Nanobody variants against a nucleoid-associated protein from 16SrX

A phenylalanine, flanked by a glutamate and a histidine on one strand, is the landmark of this site on the target, a nucleoid-associated protein from 16SrX. The neighboring helices are rich in lysine. All structures and binding outcomes described here are computed, not measured.

Target sequence: MSTDTNFIKKILKFQMEIDNVRSKLEKKEFHSEIGDIIIVLQGTRKVIDVQIVSPMILKDKDLLQENILLAFNDALEKIDIDFKKMINKITGGF

Starting nanobody: QVQLVESGGGLVQAGDSLRLSCAASGRTRSVAAMAWFRQAPGKEREFVAAIVGTGGSIYYADSVRGRFTISKDNAKNTVNLRMNSLKSEDTAIYYCAAGSSAYYDSDQEEDDFDYWGQGTQVTVSS

Co-folded model of the target and the binder:
Amino acid sequence: MSTDTNFIKKILKFQMEIDNVRSKLEKKEFHSEIGDIIIVLQGTRKVIDVQIVSPMILKDKDLLQENILLAFNDALEKIDIDFKKMINKITGGF
Amino acid sequence: QVQLVESGGGLVQAGDSLRLSCAASGRTRSVAAMAWFRQAPGKEREFVAAIVGTGGSIYYADSVRGRFTISKDNAKNTVNLRMNSLKSEDTAIYYCAAGSSAYYDSDQEEDDFDYWGQGTQVTVSS
């Protein structure tokens, strides 16, 4: 086997491991709560649920909008952190 | 912050039943899953049972499937583990855990659980 063939096999194996991590992440649900807003995402970044847990926030449109934005971004960040953690376990910290 | 307190552990005979309870307080609405783990002497902590997601899907480790039942009382914010047909191999410290993310399967990982109780001892004598 040539050196180029071995290198290509290593790239393909690494891609398969990345795909496996993505598949595991897709089987996961992530929750975030900012103020009276709860956002639930799947690891695919699909929105599953949005909850307003107290009607009092409805009296403050600006705060409601800000908390929704922060909750979405917090949940997305949790997904990114978890993806990086899974990748680090495979690559040994690259 | 979520605070978890286990209760119901004790000493029982093989074949007996026992019920564990986990009371949750604090910001429990952001919890994606509540689970039971256990650690036997000289062994690593292992998954036992979980309730996952807004749909409340339930998962068990193979070693306890059919003998243990996990349930949730939303009014009291408690999660219970009813353990039937106990064996000496079930002897362990049982931990309640909660996390803001969780898998939709029985392969739950400790690292996904951010909050832990102090544990309750279950001892099963022959």

Numbering is sequential along each chain, with no antibody scheme applied. The binder's CDR3 initially runs along the target's Lys27 to His31, passing the landmark Phe30, while CDR1 reaches toward the target's Glu33 and Val53. Every substitution is in the binder, and each variant is built on and compared with the reference, the best design so far.

Variant 1. p.Tyr104Trp replaces a CDR3 tyrosine that packs against and hydrogen-bonds to the target's Lys27 and Glu29. The predicted effect on binding is favorable, and this becomes the reference. Tryptophan keeps those contacts and reaches the target's Gln42 and Ile48. The larger ring probably covers more surface, although binder Thr54 loses its backbone hydrogen bond to target Glu29.

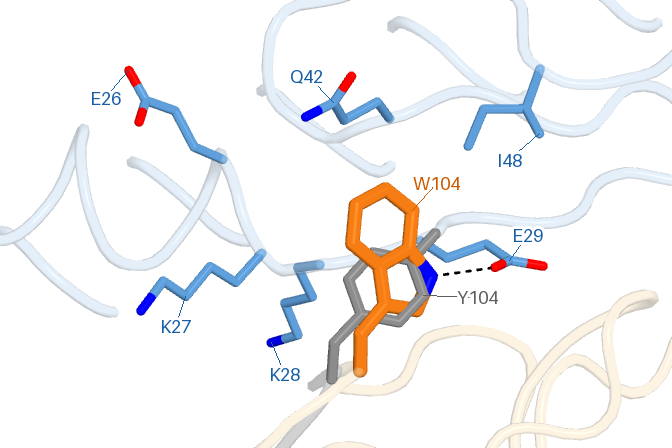
Close-up of p.Tyr104Trp near target Lys27, Glu29, Gln42 and Ile48, with the old side chain gray, the new one orange and target residues blue. Here and below, any dashes link polar atoms that lie close in one sampled model; a bond that most other predictions lack is treated as absent in the text.

Variant 2. p.Ser101Tyr changes the small CDR3 residue resting on the target's Phe30. The binder's predicted hold is much looser than the reference's. The model cannot place the binder reliably, so the cause is uncertain, but a large ring may be hard to fit where CDR3 lies close to the strand.

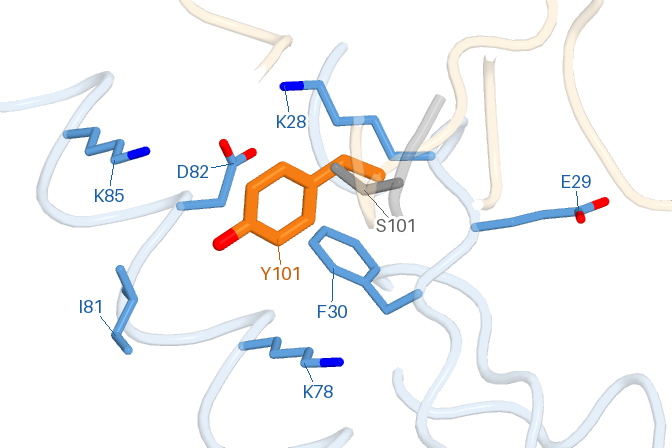
Close-up of p.Ser101Tyr near target Lys28, Phe30 and Asp82.

Variant 3. p.Ser100Asp alters a CDR3 residue whose backbone hydrogen-bonds to that of the target's His31. In the model, this strongly disfavors binding. No dependable complex emerges. Aspartate can in principle make the same backbone bond, so the original contact does not explain the loss.

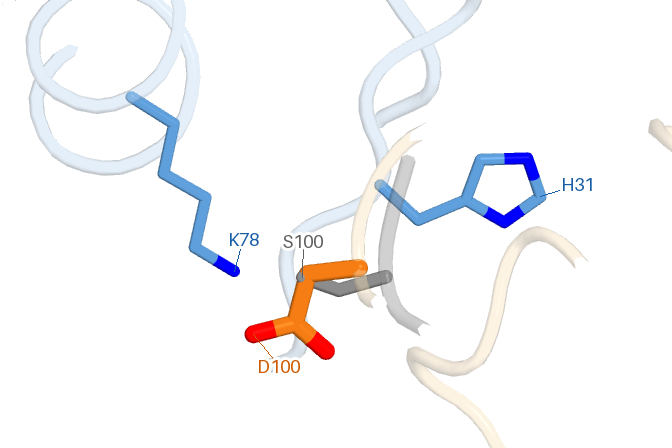
Close-up of p.Ser100Asp near target His31 and Lys78.

Variant 4. p.Asp112Ser removes a CDR3 carboxylate that forms a salt bridge with the target's Lys28 but also lies near its like-charged Asp82. The computed call on binding is unfavorable. Serine keeps a hydrogen bond to Lys28, which suggests that the salt bridge is worth more than relief from the nearby repulsion.

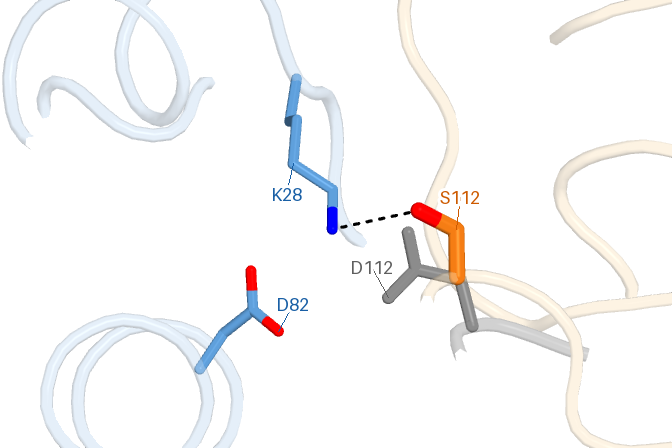
Close-up of p.Asp112Ser near target Lys28 and Asp82.

Variant 5. p.Ser100Tyr and p.Ser101Thr together replace the serines that contact the backbone of target His31 and the ring of target Phe30, respectively. In this variant the predicted hold is stronger, and both are carried forward. Tyr100 retains the backbone bond, while Thr101 packs on the target's Lys28 as well as Phe30. Binder Arg29 gains a salt bridge to target Asp36, and binder Thr54 regains its backbone bond. Threonine's extra methyl group and preference for strand geometry may help, but neither substitution can be credited alone.

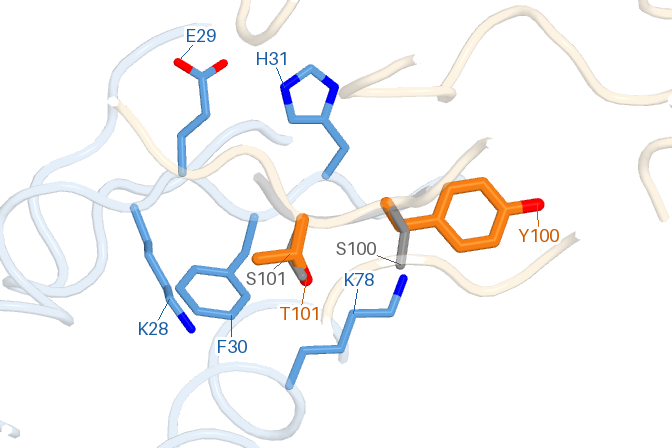
Close-up of p.Ser100Tyr and p.Ser101Thr near target Lys28, Phe30, His31 and Lys78.

Variant 6. p.Thr54Phe changes the CDR2 residue whose backbone bonds to the target's Glu29, and p.Thr101Tyr changes the one packed against its Lys28 and Phe30. The prediction is sharply reduced binding. The binding mode is too uncertain to show which ring is responsible, though tyrosine at 101 also fares badly in variant 2.

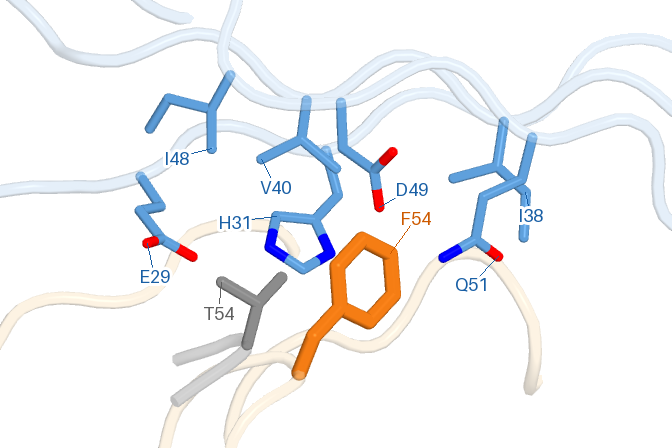
Close-up of p.Thr54Phe near target Glu29, His31 and Gln51.

Variant 7. p.Tyr100Met alters the backbone partner of target His31, while p.Asp112Glu lengthens the acid paired with target Lys28. Their predicted effect on binding is highly detrimental. No trustworthy arrangement results. Glutamate preserves the charge, so the lost ring or the longer acid could be at fault, and the two cannot be separated.

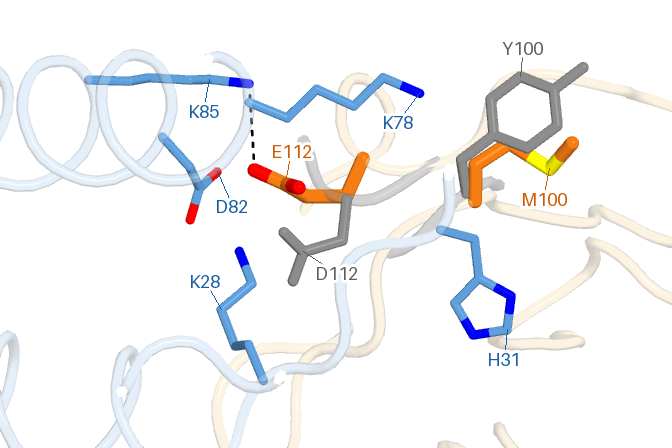
Close-up of p.Tyr100Met and p.Asp112Glu near target Lys28, His31, Lys78 and Asp82.

Variant 8. p.Thr101Tyr, on its own, replaces the threonine lying against the target's Lys28 and Phe30. It leaves the modelled hold far looser. The binder again has no well-defined placement. This substitution is therefore enough to give a loss like that of variant 6, plausibly through its bulk.

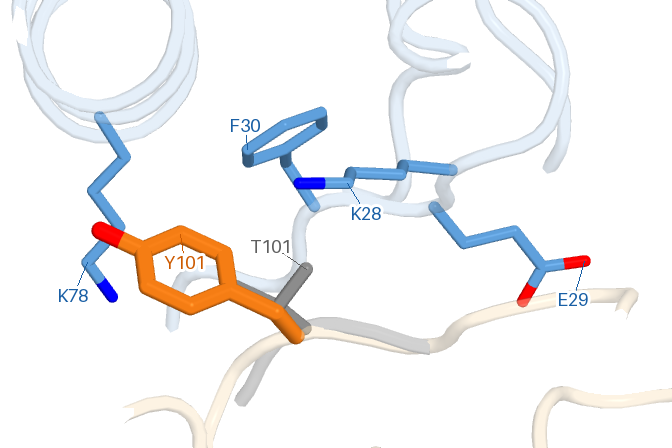
Close-up of p.Thr101Tyr near target Lys28, Glu29 and Phe30.

Variant 9. p.Trp104Tyr restores the starting residue in place of the tryptophan touching the target's Lys27, Glu29, Gln42 and Ile48. This is predicted to favor binding, and the variant becomes the reference, retaining Tyr100 and Thr101. Tyrosine keeps the hydrogen bonds to Lys27 and Glu29 but packs only on Glu29. Binder Ser30 gains a backbone bond to target His31 and binder Asp105 packs on Lys27, while binder Thr54 loses its backbone bond. The contrast with variant 1 suggests that the preferred ring depends on positions 100 and 101.

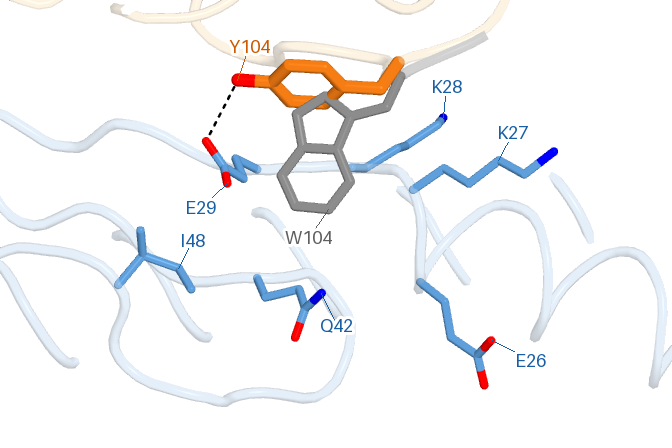
Close-up of p.Trp104Tyr near target Lys27, Glu29, Gln42 and Ile48.

Variant 10. p.Thr54Phe and p.Thr101Tyr are combined on the new reference, where Thr54 only grazes the target's His31 and Thr101 packs on its Lys28 and Phe30. The predicted verdict on binding is unfavorable. Phe54 packs on target His31 and Gln51, and Tyr101 keeps threonine's partners and adds a hydrogen bond to target Asp82. However, binder Ser30 loses its bonds to target His31 and Glu33, and binder Asp105 stops packing on target Lys27. Fitting the rings may shift the binder at these contacts' expense.

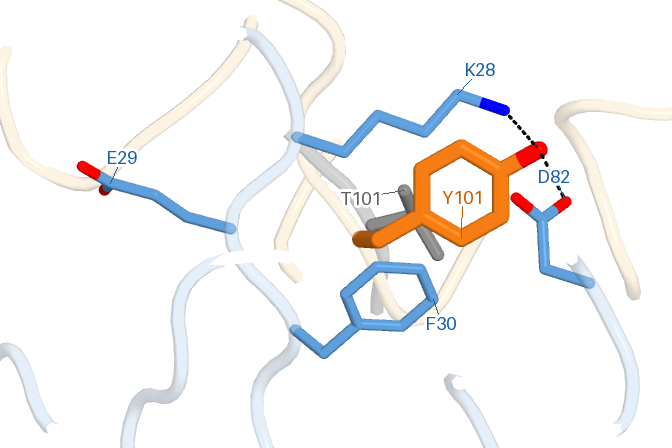
Close-up of p.Thr101Tyr near target Lys28, Phe30 and Asp82.

Variant 11. p.Arg29Phe replaces a CDR1 arginine that forms salt bridges with the target's Glu33 and Asp36 and packs on its Glu33 and Val53. The computed hold of this variant is much weaker. Phenylalanine settles against target Ile38 and Val53, but the salt bridges disappear, as does binder Arg27's bond to the Glu33 backbone. Hydrophobic packing appears to be a poor exchange for a positive charge at this acidic patch.

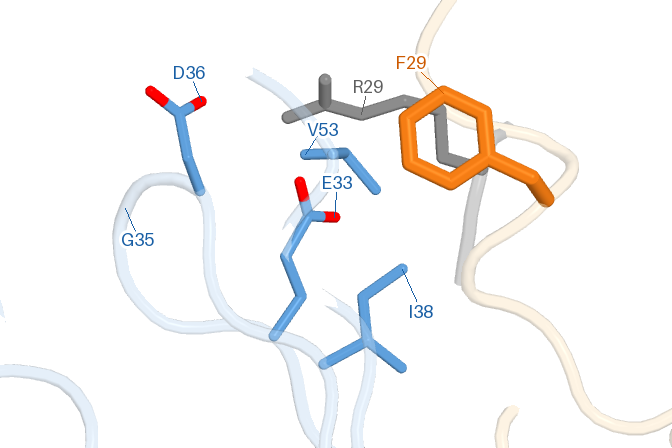
Close-up of p.Arg29Phe near target Glu33, Asp36, Ile38 and Val53.

Variant 12. p.Tyr100Asp changes the residue paired with the backbone of target His31, and p.Glu109Asp shortens the CDR3 acid bridging target Lys24 and Lys89. The prediction is essentially unchanged binding, so the reference stays. Asp100 keeps the backbone bond and adds a salt bridge to target Lys78. Asp109 reaches only Lys89, but binder Asp107 picks up Lys24, while binder Ser30 loses contacts. Gains and losses may cancel. Given variant 3, tolerance of aspartate at 100 seems to depend on the surrounding sequence.

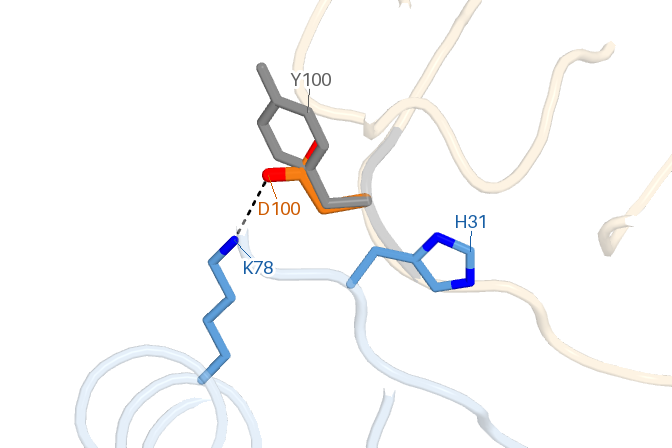
Close-up of p.Tyr100Asp near target His31 and Lys78.

Variant 13. p.Tyr100Ser and p.Thr101Ala shrink the residues that meet the target's His31 backbone and its Lys28 and Phe30, respectively. The modelled effect on binding is severely detrimental. Ser100 preserves the backbone bond, but Ala101 touches only Phe30, and binder Arg27 and Ser30 lose hydrogen bonds to the target strand. The smaller pair may seat the binder less well, though the individual contributions are unresolved.

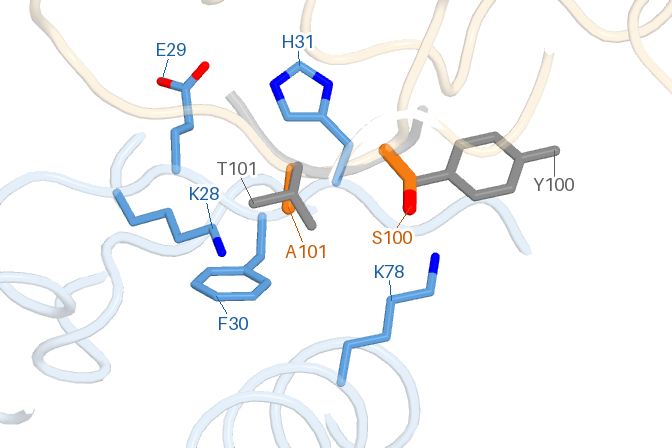
Close-up of p.Tyr100Ser and p.Thr101Ala near target Lys28, Phe30 and His31.

Variant 14. p.Arg29Tyr replaces the arginine bridging target Glu33 and Asp36, and p.Ala102Tyr enlarges a CDR3 residue that pairs with the backbone of target Glu29. Together they leave the predicted hold looser. Tyr29 packs on and hydrogen-bonds to Glu33 but makes no salt bridge. Tyr102 adds packing and hydrogen bonds with target Glu29 and His31, while binder Tyr104 loses its bond to Glu29. The missing charge is a likely cause, in line with variant 11, but Tyr102's own effect is unknown.

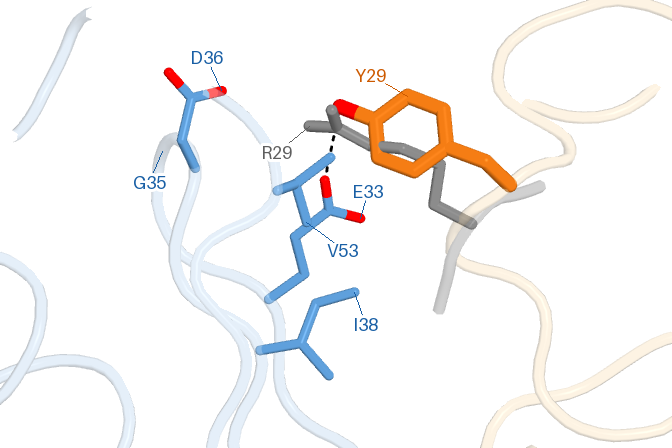
Close-up of p.Arg29Tyr near target Glu33, Asp36 and Val53.

Variant 15. p.Thr101Tyr is made alone on the current reference, replacing the threonine against the target's Lys28 and Phe30. It is predicted to disfavor binding strongly. Tyrosine keeps both partners and bonds to target Asp82, yet binder Ser30 again loses contacts with target His31 and Glu33. The ring may be displacing CDR1 indirectly. The milder loss in variant 10 suggests that Phe54 partly compensates there.

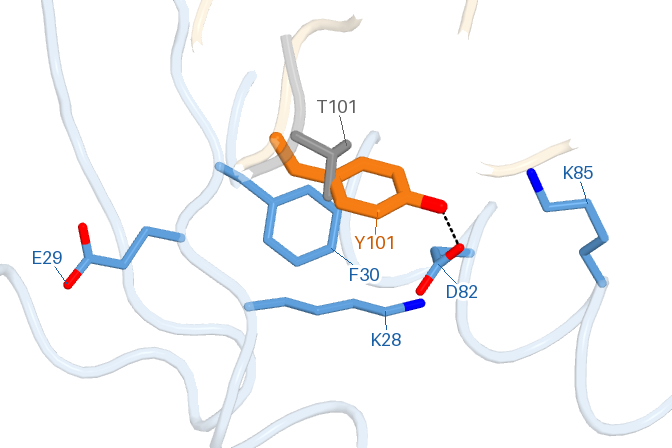
Close-up of p.Thr101Tyr near target Lys28, Phe30, Asp82 and Lys85.

Variant 16. p.Arg27Asn removes a CDR1 arginine that forms a salt bridge with the target's Glu33 and hydrogen-bonds to its backbone. The computed call on binding is about neutral, and the reference is retained. Asparagine makes no consistent contact with the target. The arginine seems dispensable, perhaps because binder Arg29 already supplies a positive charge to Glu33.

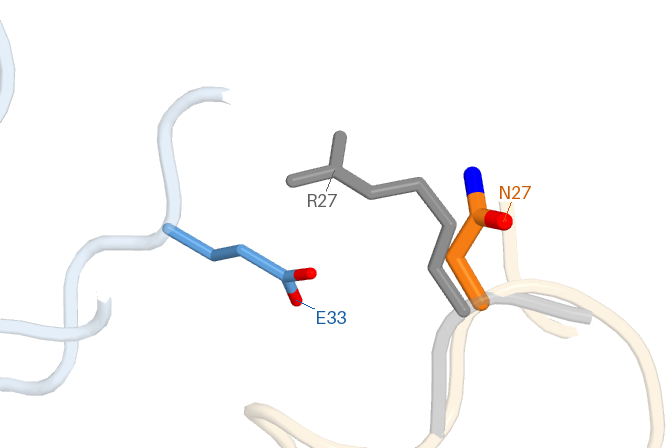
Close-up of p.Arg27Asn near target Glu33.

Variant 17. p.Tyr104Glu replaces the tyrosine that pairs with the backbone of target Lys27 and both packs on and hydrogen-bonds to target Glu29. The binder's predicted hold is weaker in this variant. Glutamate keeps the backbone bond and packs on Lys27, but it puts a negative charge beside Glu29. Repulsion and the loss of the ring probably outweigh the new contacts that binder Thr54 makes with target Glu29 and Val40.

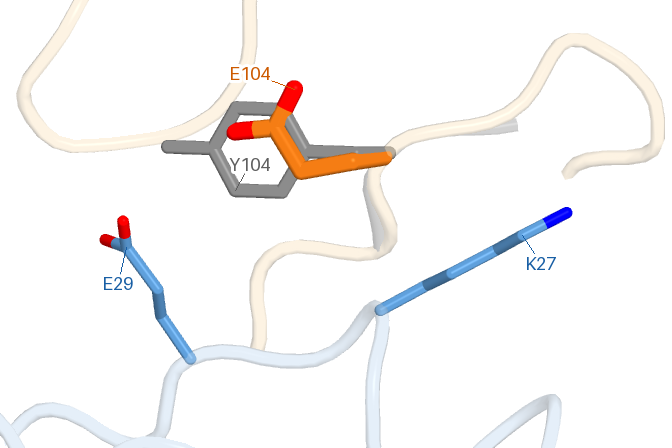
Close-up of p.Tyr104Glu near target Lys27 and Glu29.

The best design overall is variant 9, which differs from the start only by p.Ser100Tyr and p.Ser101Thr. It has a confidently modelled interface and is predicted to bind far better than the starting nanobody.

Final sequence: QVQLVESGGGLVQAGDSLRLSCAASGRTRSVAAMAWFRQAPGKEREFVAAIVGTGGSIYYADSVRGRFTISKDNAKNTVNLRMNSLKSEDTAIYYCAAGYTAYYDSDQEEDDFDYWGQGTQVTVSS

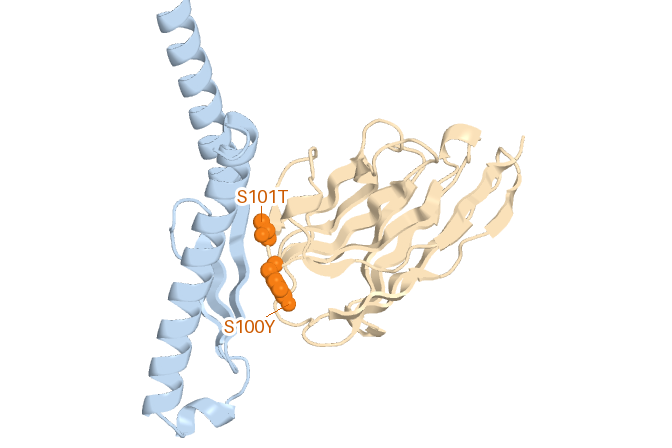
The final complex, with the target pale blue, the binder pale orange and the side chains that differ from the start as orange spheres.

The predictions favor a CDR3 that lies along the target strand, with binder positions 100, 102 and 104 pairing backbone to backbone with target His31, Glu29 and Lys27. Position 101, over target Phe30, does best with a compact threonine, partnered by Tyr100. Aspartate at 100 is tolerated alongside Thr101 and Asp109. Position 104 prefers an aromatic residue that can hydrogen-bond to target Glu29, with tyrosine ahead of tryptophan once Tyr100 and Thr101 are present.

Around this core, the predictions favor complementary charges: binder Arg29 for target Glu33 and Asp36, and binder Asp112 for target Lys28. The best design also sets binder Asp105, Glu109 and Asp111 against target lysines and packs Tyr103 on them, though those contacts are not tested individually. Binder Arg27 appears optional. The models argue against tyrosine at 101, an acid at 104, an uncharged ring at 29 and removal of the charge at 112.